# Fitting a minibinder to an acidic, partly hydrophobic carrier domain

The chemical problem at this site is that exposed hydrophobic side chains sit right beside aspartates and glutamates, so a binder has to cover the former without stranding the latter away from water. The target is a carrier domain-containing protein from Gammaproteobacteria, and the binder is a 76-residue minibinder that meets it with two helices.

Target sequence: MLFNEVSEILVEVLGVEPEEVTEQANLVDDLAAESIDFVDIIYSIEQKYQLKISAGDIFPAFLQEENFLNSEGKVSEEVISRLRSDYPHYSDSVINEFIDSQSADVFFKVDSLVNFVSHKQAA

Starting binder: SMNDPPSPGETPAEKKWKVTMTDFLAILDRIMADFEVYLADFRAEYGGTELGKLTDLEVFRIFIVEKRPEYHRERQ

The two are predicted to dock like this:
Amino acid sequence: MLFNEVSEILVEVLGVEPEEVTEQANLVDDLAAESIDFVDIIYSIEQKYQLKISAGDIFPAFLQEENFLNSEGKVSEEVISRLRSDYPHYSDSVINEFIDSQSADVFFKVDSLVNFVSHKQAA
Amino acid sequence: SMNDPPSPGETPAEKKWKVTMTDFLAILDRIMADFEVYLADFRAEYGGTELGKLTDLEVFRIFIVEKRPEYHRERQ
Repeated sequence: MLFNEVSEILVEVLGVEPEEVTEQANLVDDLAAESIDFVDIIYSIEQKYQLKISAGDIFPAFLQEENFLNSEGKVSEEVISRLRSDYPHYSDSVINEFIDSQSADVFFKVDSLVNFVSHKQAA
Repeated sequence: SMNDPPSPGETPAEKKWKVTMTDFLAILDRIMADFEVYLADFRAEYGGTELGKLTDLEVFRIFIVEKRPEYHRERQ
């Protein structure tokens, strides 16, 4: 099962206990991943699944460059549309959490990483 | 407490997400370029030895352990 395989990578790279790796676990907040750990995770995934991954493929880096809120203080429809188009591995549930929290921290969930690997293998 | 130090200039959630993503993007290409050189040197020196049997991922793990203090220090 793909979740278990990715979880093994996370356990090995991050040194966490297997029980800490849940679908809703946050790679940064819950698993203490640092930026160098993301490089290790990505390379491990590339080697295991024979994939090629760019940093911009997984995480919506464009959110750093622009104010994603509209004049009403809500996540703009343009940003939501772009997330759905460019990052299909994020579920509607994750996008809705982003809309509600207005925090890009929601994009660091383990389940979203697993969905990315699944999506990349199907391509 | 009213005396808690404020977050530097942004909300805590925004700052953590931006710092993590900025750091990751800044180091990814550098680490992988450094590894490409390291791997080529490793294969040239140890290719005919028992260490030549290591996979690229196993060599990467040696490389990362050696480099982690450098990248961690730079971020701090």

All structures and binding outcomes here are computed predictions, and none has been checked by experiment. Each mutant is made from, and compared with, the incumbent, meaning the best binder so far. Substitutions are always in the binder.

## 1. F60->D

In the presence of F60->D, predicted binding is diminished. F60, on binder helix 2, lies against target D40 and Y43. The mutant yields no reliable pose, so the reason is an inference: aspartate removes the aromatic surface and would put a negative charge beside target D40. The starting binder remains the incumbent.

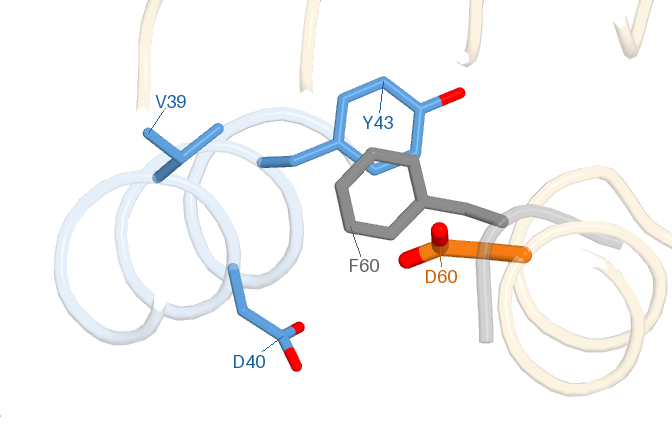
F60->D laid onto the earlier pose near target V39, D40 and Y43, with the old side chain gray, the new one orange and target residues blue. These views use one predicted model apiece and draw its polar contacts as dashes; the discussion ignores those that don't recur across predictions.

## 2. A13->Y and R61->P

Computationally, the binder carrying A13->Y and R61->P binds far less well than the incumbent. A13, on helix 1, only grazes target S103, whereas R61, on helix 2, forms salt bridges with target E12 and D40 and a hydrogen bond to S44.

The mutant cannot be placed with confidence. Proline removes the charge and tends to break helices, making it the likelier culprit, although the bulky tyrosine may contribute. Neither is kept.

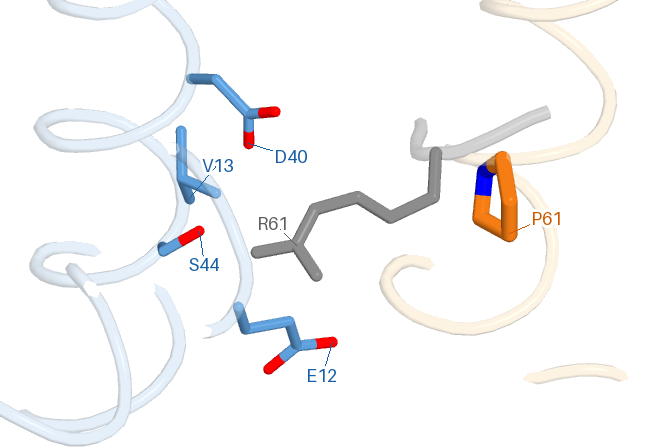
R61->P laid onto the earlier pose, with target E12, V13, D40 and S44.

## 3. F24->E

For F24->E, the affinity prediction reads down. F24, on helix 1, nestles among target S35, F38, V39, I42 and A55. Glutamate hydrogen-bonds to target S35 and still touches F38, but loses the rest of that patch. A carboxylate is probably costly to bury against such a nonpolar surface, and the incumbent stands.

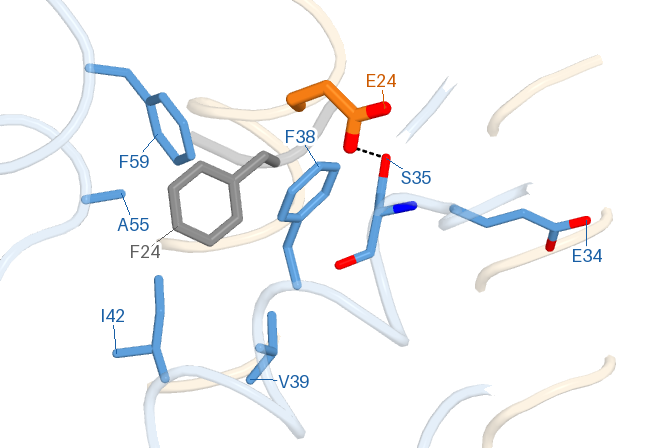
F24->E with target residues including S35, F38, V39, I42 and A55.

## 4. S7->R and R61->K

Introduce S7->R and R61->K, and what you get is an improvement in predicted binding. S7, in a binder loop, has no stable partner, while R7 leans on target E65 and hydrogen-bonds to its backbone. K61 retains the salt bridge to target D40 and the hydrogen bond to S44, but lets go of E12.

Binder P8 and E14 also engage the target loop at N67 and F68, while binder K16 loses its salt bridge to target D29. Better hold on that loop may explain the gain, though neither substitution is tested alone. Both carry forward.

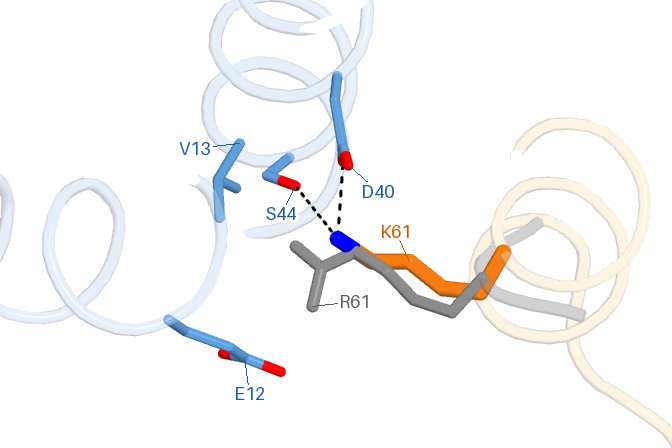
R61->K with target E12, V13, D40 and S44.

## 5. L25->A and D56->I

With L25->A and D56->I present, modelled binding appears essentially unaffected. Trimming L25 on helix 1 removes its packing against target A55 and A61. On helix 2, I56 rests on target Y43, which the aspartate only brushed. The pose also shifts, bringing binder W17 and M21 onto target F108 and loosening contact with target N67. Gains and losses may cancel, and the incumbent stays.

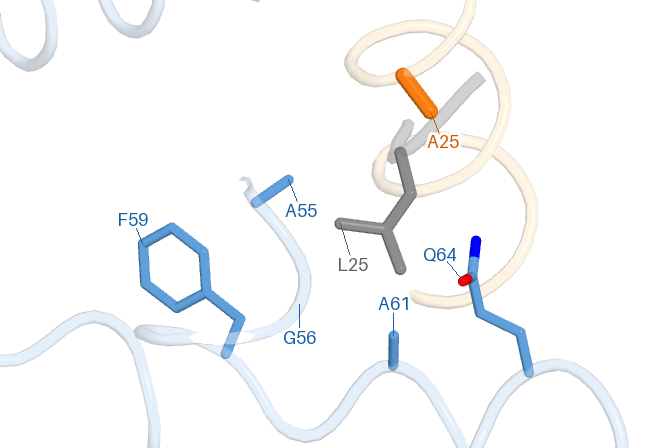
L25->A with target A55, G56, F59, A61 and Q64.

## 6. D56->S and L57->D

In the calculations, the binder carrying D56->S and L57->D compares unfavorably with the incumbent. L57, on helix 2, lies across target Y43 and Q47. Aspartate still reaches both, and each new residue makes a backbone hydrogen bond with target Y43, but binder M32 loses its contact with that ring. Plausibly, these polar contacts do not repay the loss of hydrophobic cover. The pair is dropped.

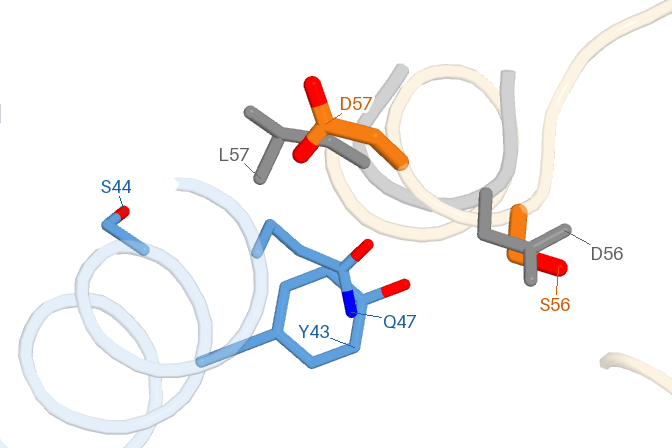
D56->S and L57->D with target Y43, S44 and Q47.

## 7. E14->Y and F35->L

E14->Y with F35->L sends predicted affinity sharply down. E14, on helix 1, fits against target N67, F68 and L69 and hydrogen-bonds to the backbone of F68 and L69. Tyrosine finds no lasting contact, and binder P8 and K18 lose their hydrogen bonds to the same loop. Farther along helix 1, L35 touches target Y43 as F35 did.

A carboxylate is a good acceptor for backbone NH groups, so the contacts point toward position 14 without clearing the leucine. Neither substitution is kept.

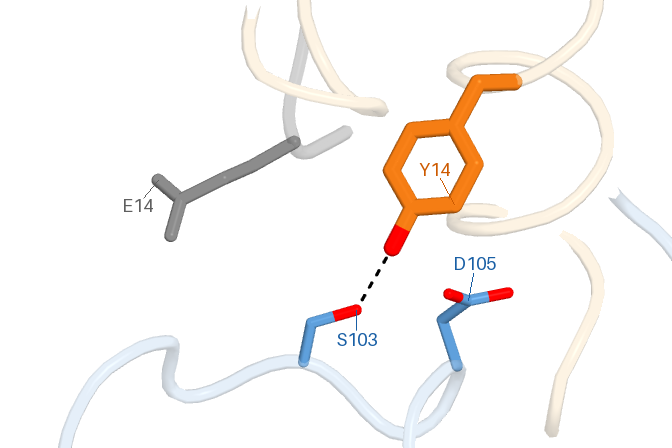
E14->Y, with the old binder laid onto the new pose, near target S103 and D105.

## 8. Y71->L

Make the substitution Y71->L and you get no real shift in predicted binding. Either side chain, late in helix 2, packs against target I36, so leucine seems an adequate hydrophobic stand-in here. Elsewhere, binder W17 trades target F68 and S103 for F108. The incumbent keeps its tyrosine.

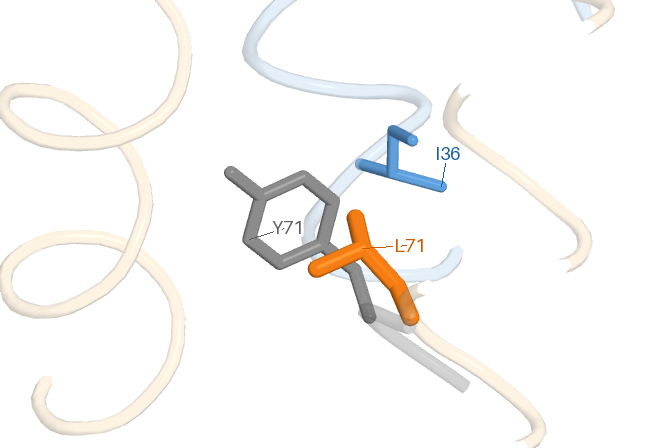
Y71->L with target I36.

## 9. F60->V and K61->M

In the presence of F60->V and K61->M, predicted binding is greatly diminished. In the incumbent, F60 covers target V39, D40 and Y43, while K61 pairs with target D40 and hydrogen-bonds to S44. No trustworthy pose emerges for the mutant. Valine has less reach and methionine has no charge, so helix 2 probably loses packing and charge pairing together. Both are discarded.

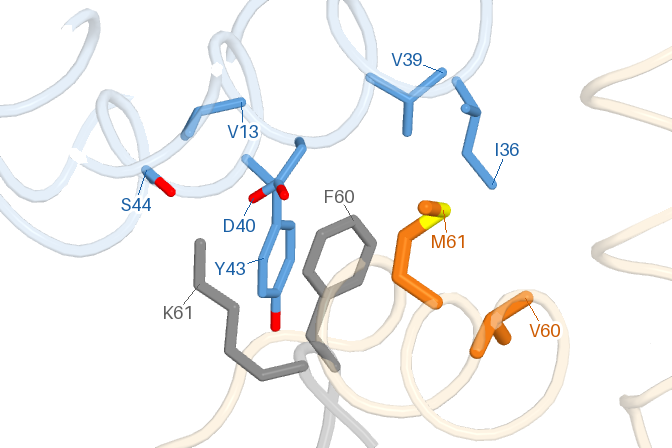
F60->V and K61->M laid onto the earlier pose, with target residues including V39, D40, Y43 and S44.

## 10. F24->I and L28->H

Computationally, the binder carrying F24->I and L28->H binds far better than the incumbent. Before the change, F24 contacts target F38, F59 and F108, and L28, a turn along helix 1, contacts target S35, F38 and V39. I24 keeps target F38 and F108 and adds S35, including a backbone hydrogen bond, while H28 settles against target V39 and I42.

Binder K16 regains target D29 and binder W17 engages target A104 and F108, although binder E14 loses some loop contacts. The more compact, still hydrophobic isoleucine may let the helix seat better, but the credit belongs to the pair. Both enter the incumbent.

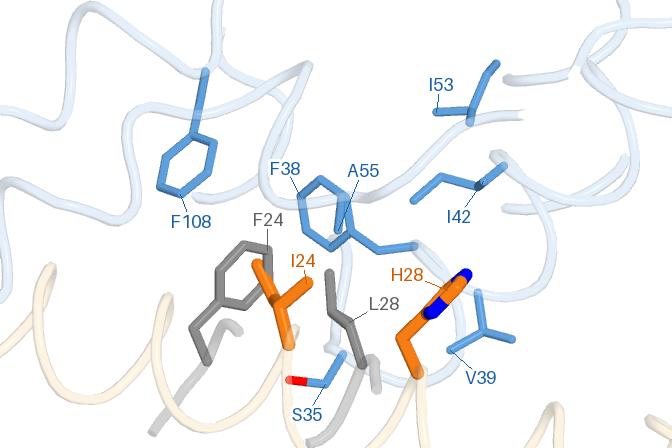
F24->I and L28->H with target residues including S35, F38, V39, I42 and F108.

## 11. I24->Y

For I24->Y, the computed affinity is down. Tyrosine keeps the contacts with target S35 and F38, gives up F108 and reaches V39, I42 and A55. That broader footprint does not itself explain the decline. The ring may disturb its neighbors, since binder W17 loses target L63 and its hydrogen bond to A104, and binder D23 loses its hydrogen bond to target S35. Isoleucine stays.

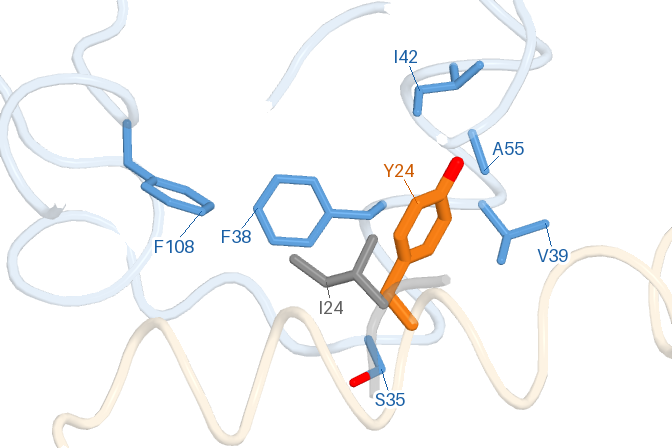
I24->Y with target S35, F38, V39, I42, A55 and F108.

## 12. R68->N

Introduce R68->N and the result is a decline in predicted binding. R68, on helix 2, forms salt bridges with target D37 and D40, whereas asparagine merely skims target I36. Binder D23 and I24 also lose their hydrogen bonds to target S35. A short, neutral amide presumably cannot satisfy this acidic cluster, and arginine is retained.

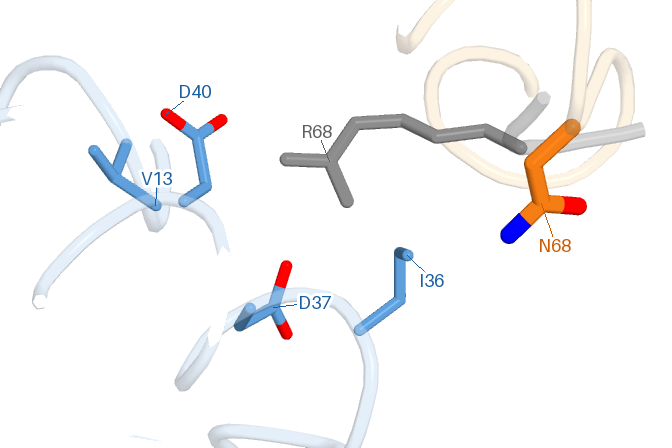
R68->N with target V13, I36, D37 and D40.

## 13. K18->R

With K18->R in place, modelled binding appears enhanced. Both lysine and arginine at this helix 1 position rest against target Q64, so the direct contact does not account for the gain. Nearby, binder T11 meets target L69, and binder E14 recovers target N67 and the backbone of F68, while binder W17 loses its hydrogen bond to target A104. Arginine may indirectly favor a closer fit to the loop. This mutant becomes the incumbent.

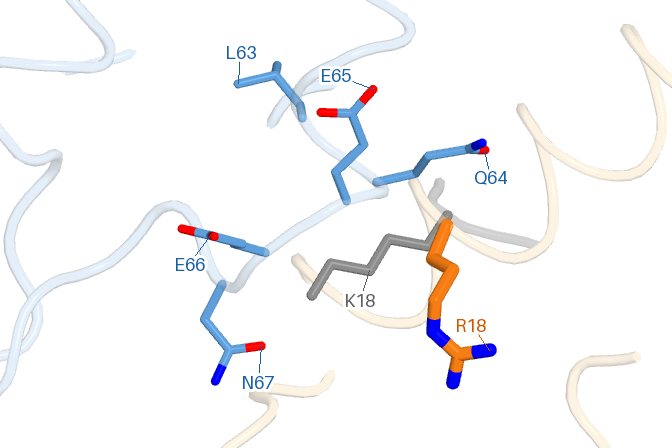
K18->R with target L63, Q64, E65, E66 and N67.

## 14. L57->Y

By computation, the binder carrying L57->Y binds comparably to the incumbent. Tyrosine preserves leucine's packing against target Y43 and Q47 and adds contact with S44, including a hydrogen bond. That bond may do little more than replace one with water. The position seems to have room for a ring, but leucine stays.

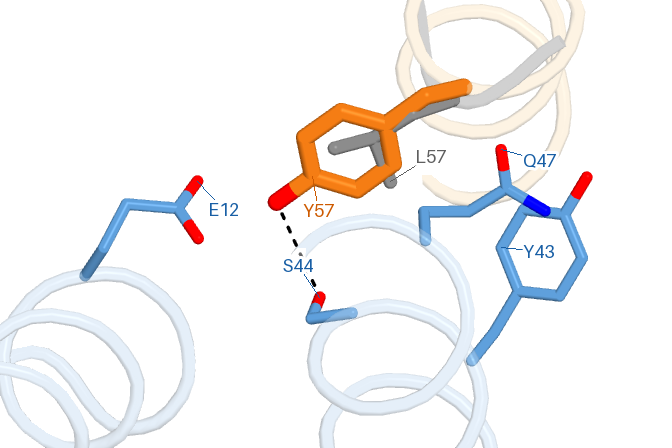
L57->Y with target E12, Y43, S44 and Q47.

## 15. A13->N

For A13->N, the affinity prediction is about flat. Alanine sits at the fringe of target F68, Q102 and S103. Asparagine reaches target Q102 and S103 and hydrogen-bonds to the Q102 backbone, while binder I24 loses its backbone hydrogen bond with target S35. The new contact may be too peripheral to matter, or offset by that loss. The incumbent is unchanged.

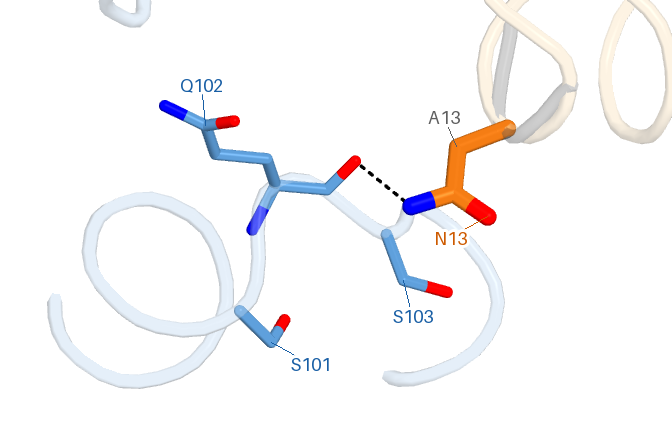
A13->N with target S101, Q102 and S103.

## 16. F60->V and Y71->H

Put in F60->V and Y71->H, and you get weaker predicted binding. V60 still touches target Y43 but no longer reaches D40. Y71 in this incumbent packs against target E34 and I36 and hydrogen-bonds to E34 and the S35 backbone, whereas histidine makes only glancing contact with target E34. Both replacements are shorter, so lost reach at either position could be responsible. Neither is kept.

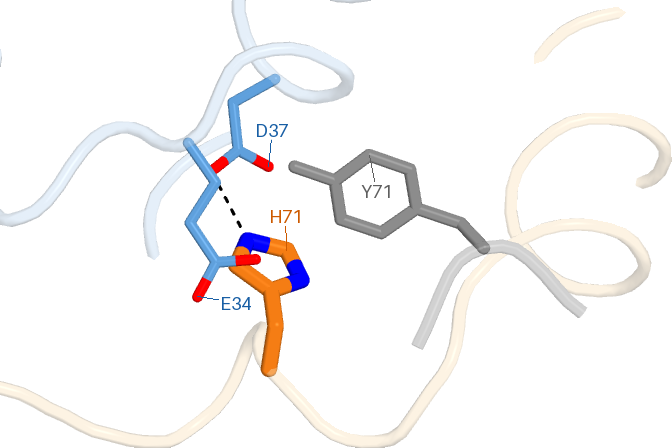
Y71->H, with the old binder laid onto the new pose, near target E34 and D37.

## What this target wants from a binder

The best design overall is mutant 13, which carries S7->R, K18->R, F24->I, L28->H and R61->K. Its interface is modelled with confidence, and it is predicted to bind far better than the start.

Final binder: SMNDPPRPGETPAEKKWRVTMTDILAIHDRIMADFEVYLADFRAEYGGTELGKLTDLEVFKIFIVEKRPEYHRERQ

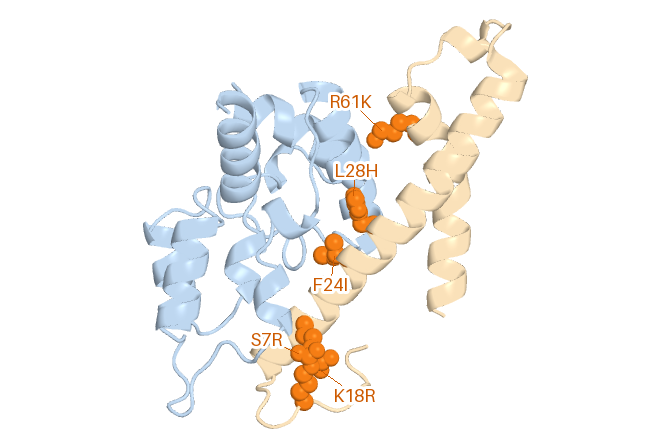
The whole final complex, with the target pale blue, the binder pale orange and the side chains that differ from the start as orange spheres.

On helix 1, the predictions favor a hydrophobic center, with binder W17, M21 and I24 covering the target surface around F38, F59 and F108. Isoleucine at 24, introduced with histidine at 28, fares best, while glutamate and tyrosine each lose to the residue they replace. Toward the binder's N-terminus, the favored arrangement has E14 accepting hydrogen bonds from the backbone of target F68 and L69, and arginines at 7 and 18 beside target Q64.

On helix 2, the predictions favor a large, mostly nonpolar side chain at 57, either leucine or tyrosine, and phenylalanine at 60, both against target Y43. They also favor long, positive side chains at 61 and 68 facing target D40 and D37. Position 71 accepts tyrosine or, in the setting tested, leucine against target I36, and the binder tolerates asparagine at 13 and the pairing of alanine at 25 with isoleucine at 56.

The predictions disfavor carboxylates at binder positions 24 and 60 and a short, neutral residue at 68. From paired substitutions only, they also argue against aspartate at 57, valine at 60, proline or methionine at 61, histidine at 71 and tyrosine at 14. An extra contact alone does not guarantee better predicted binding, so check what each substitution does to the rest of the interface.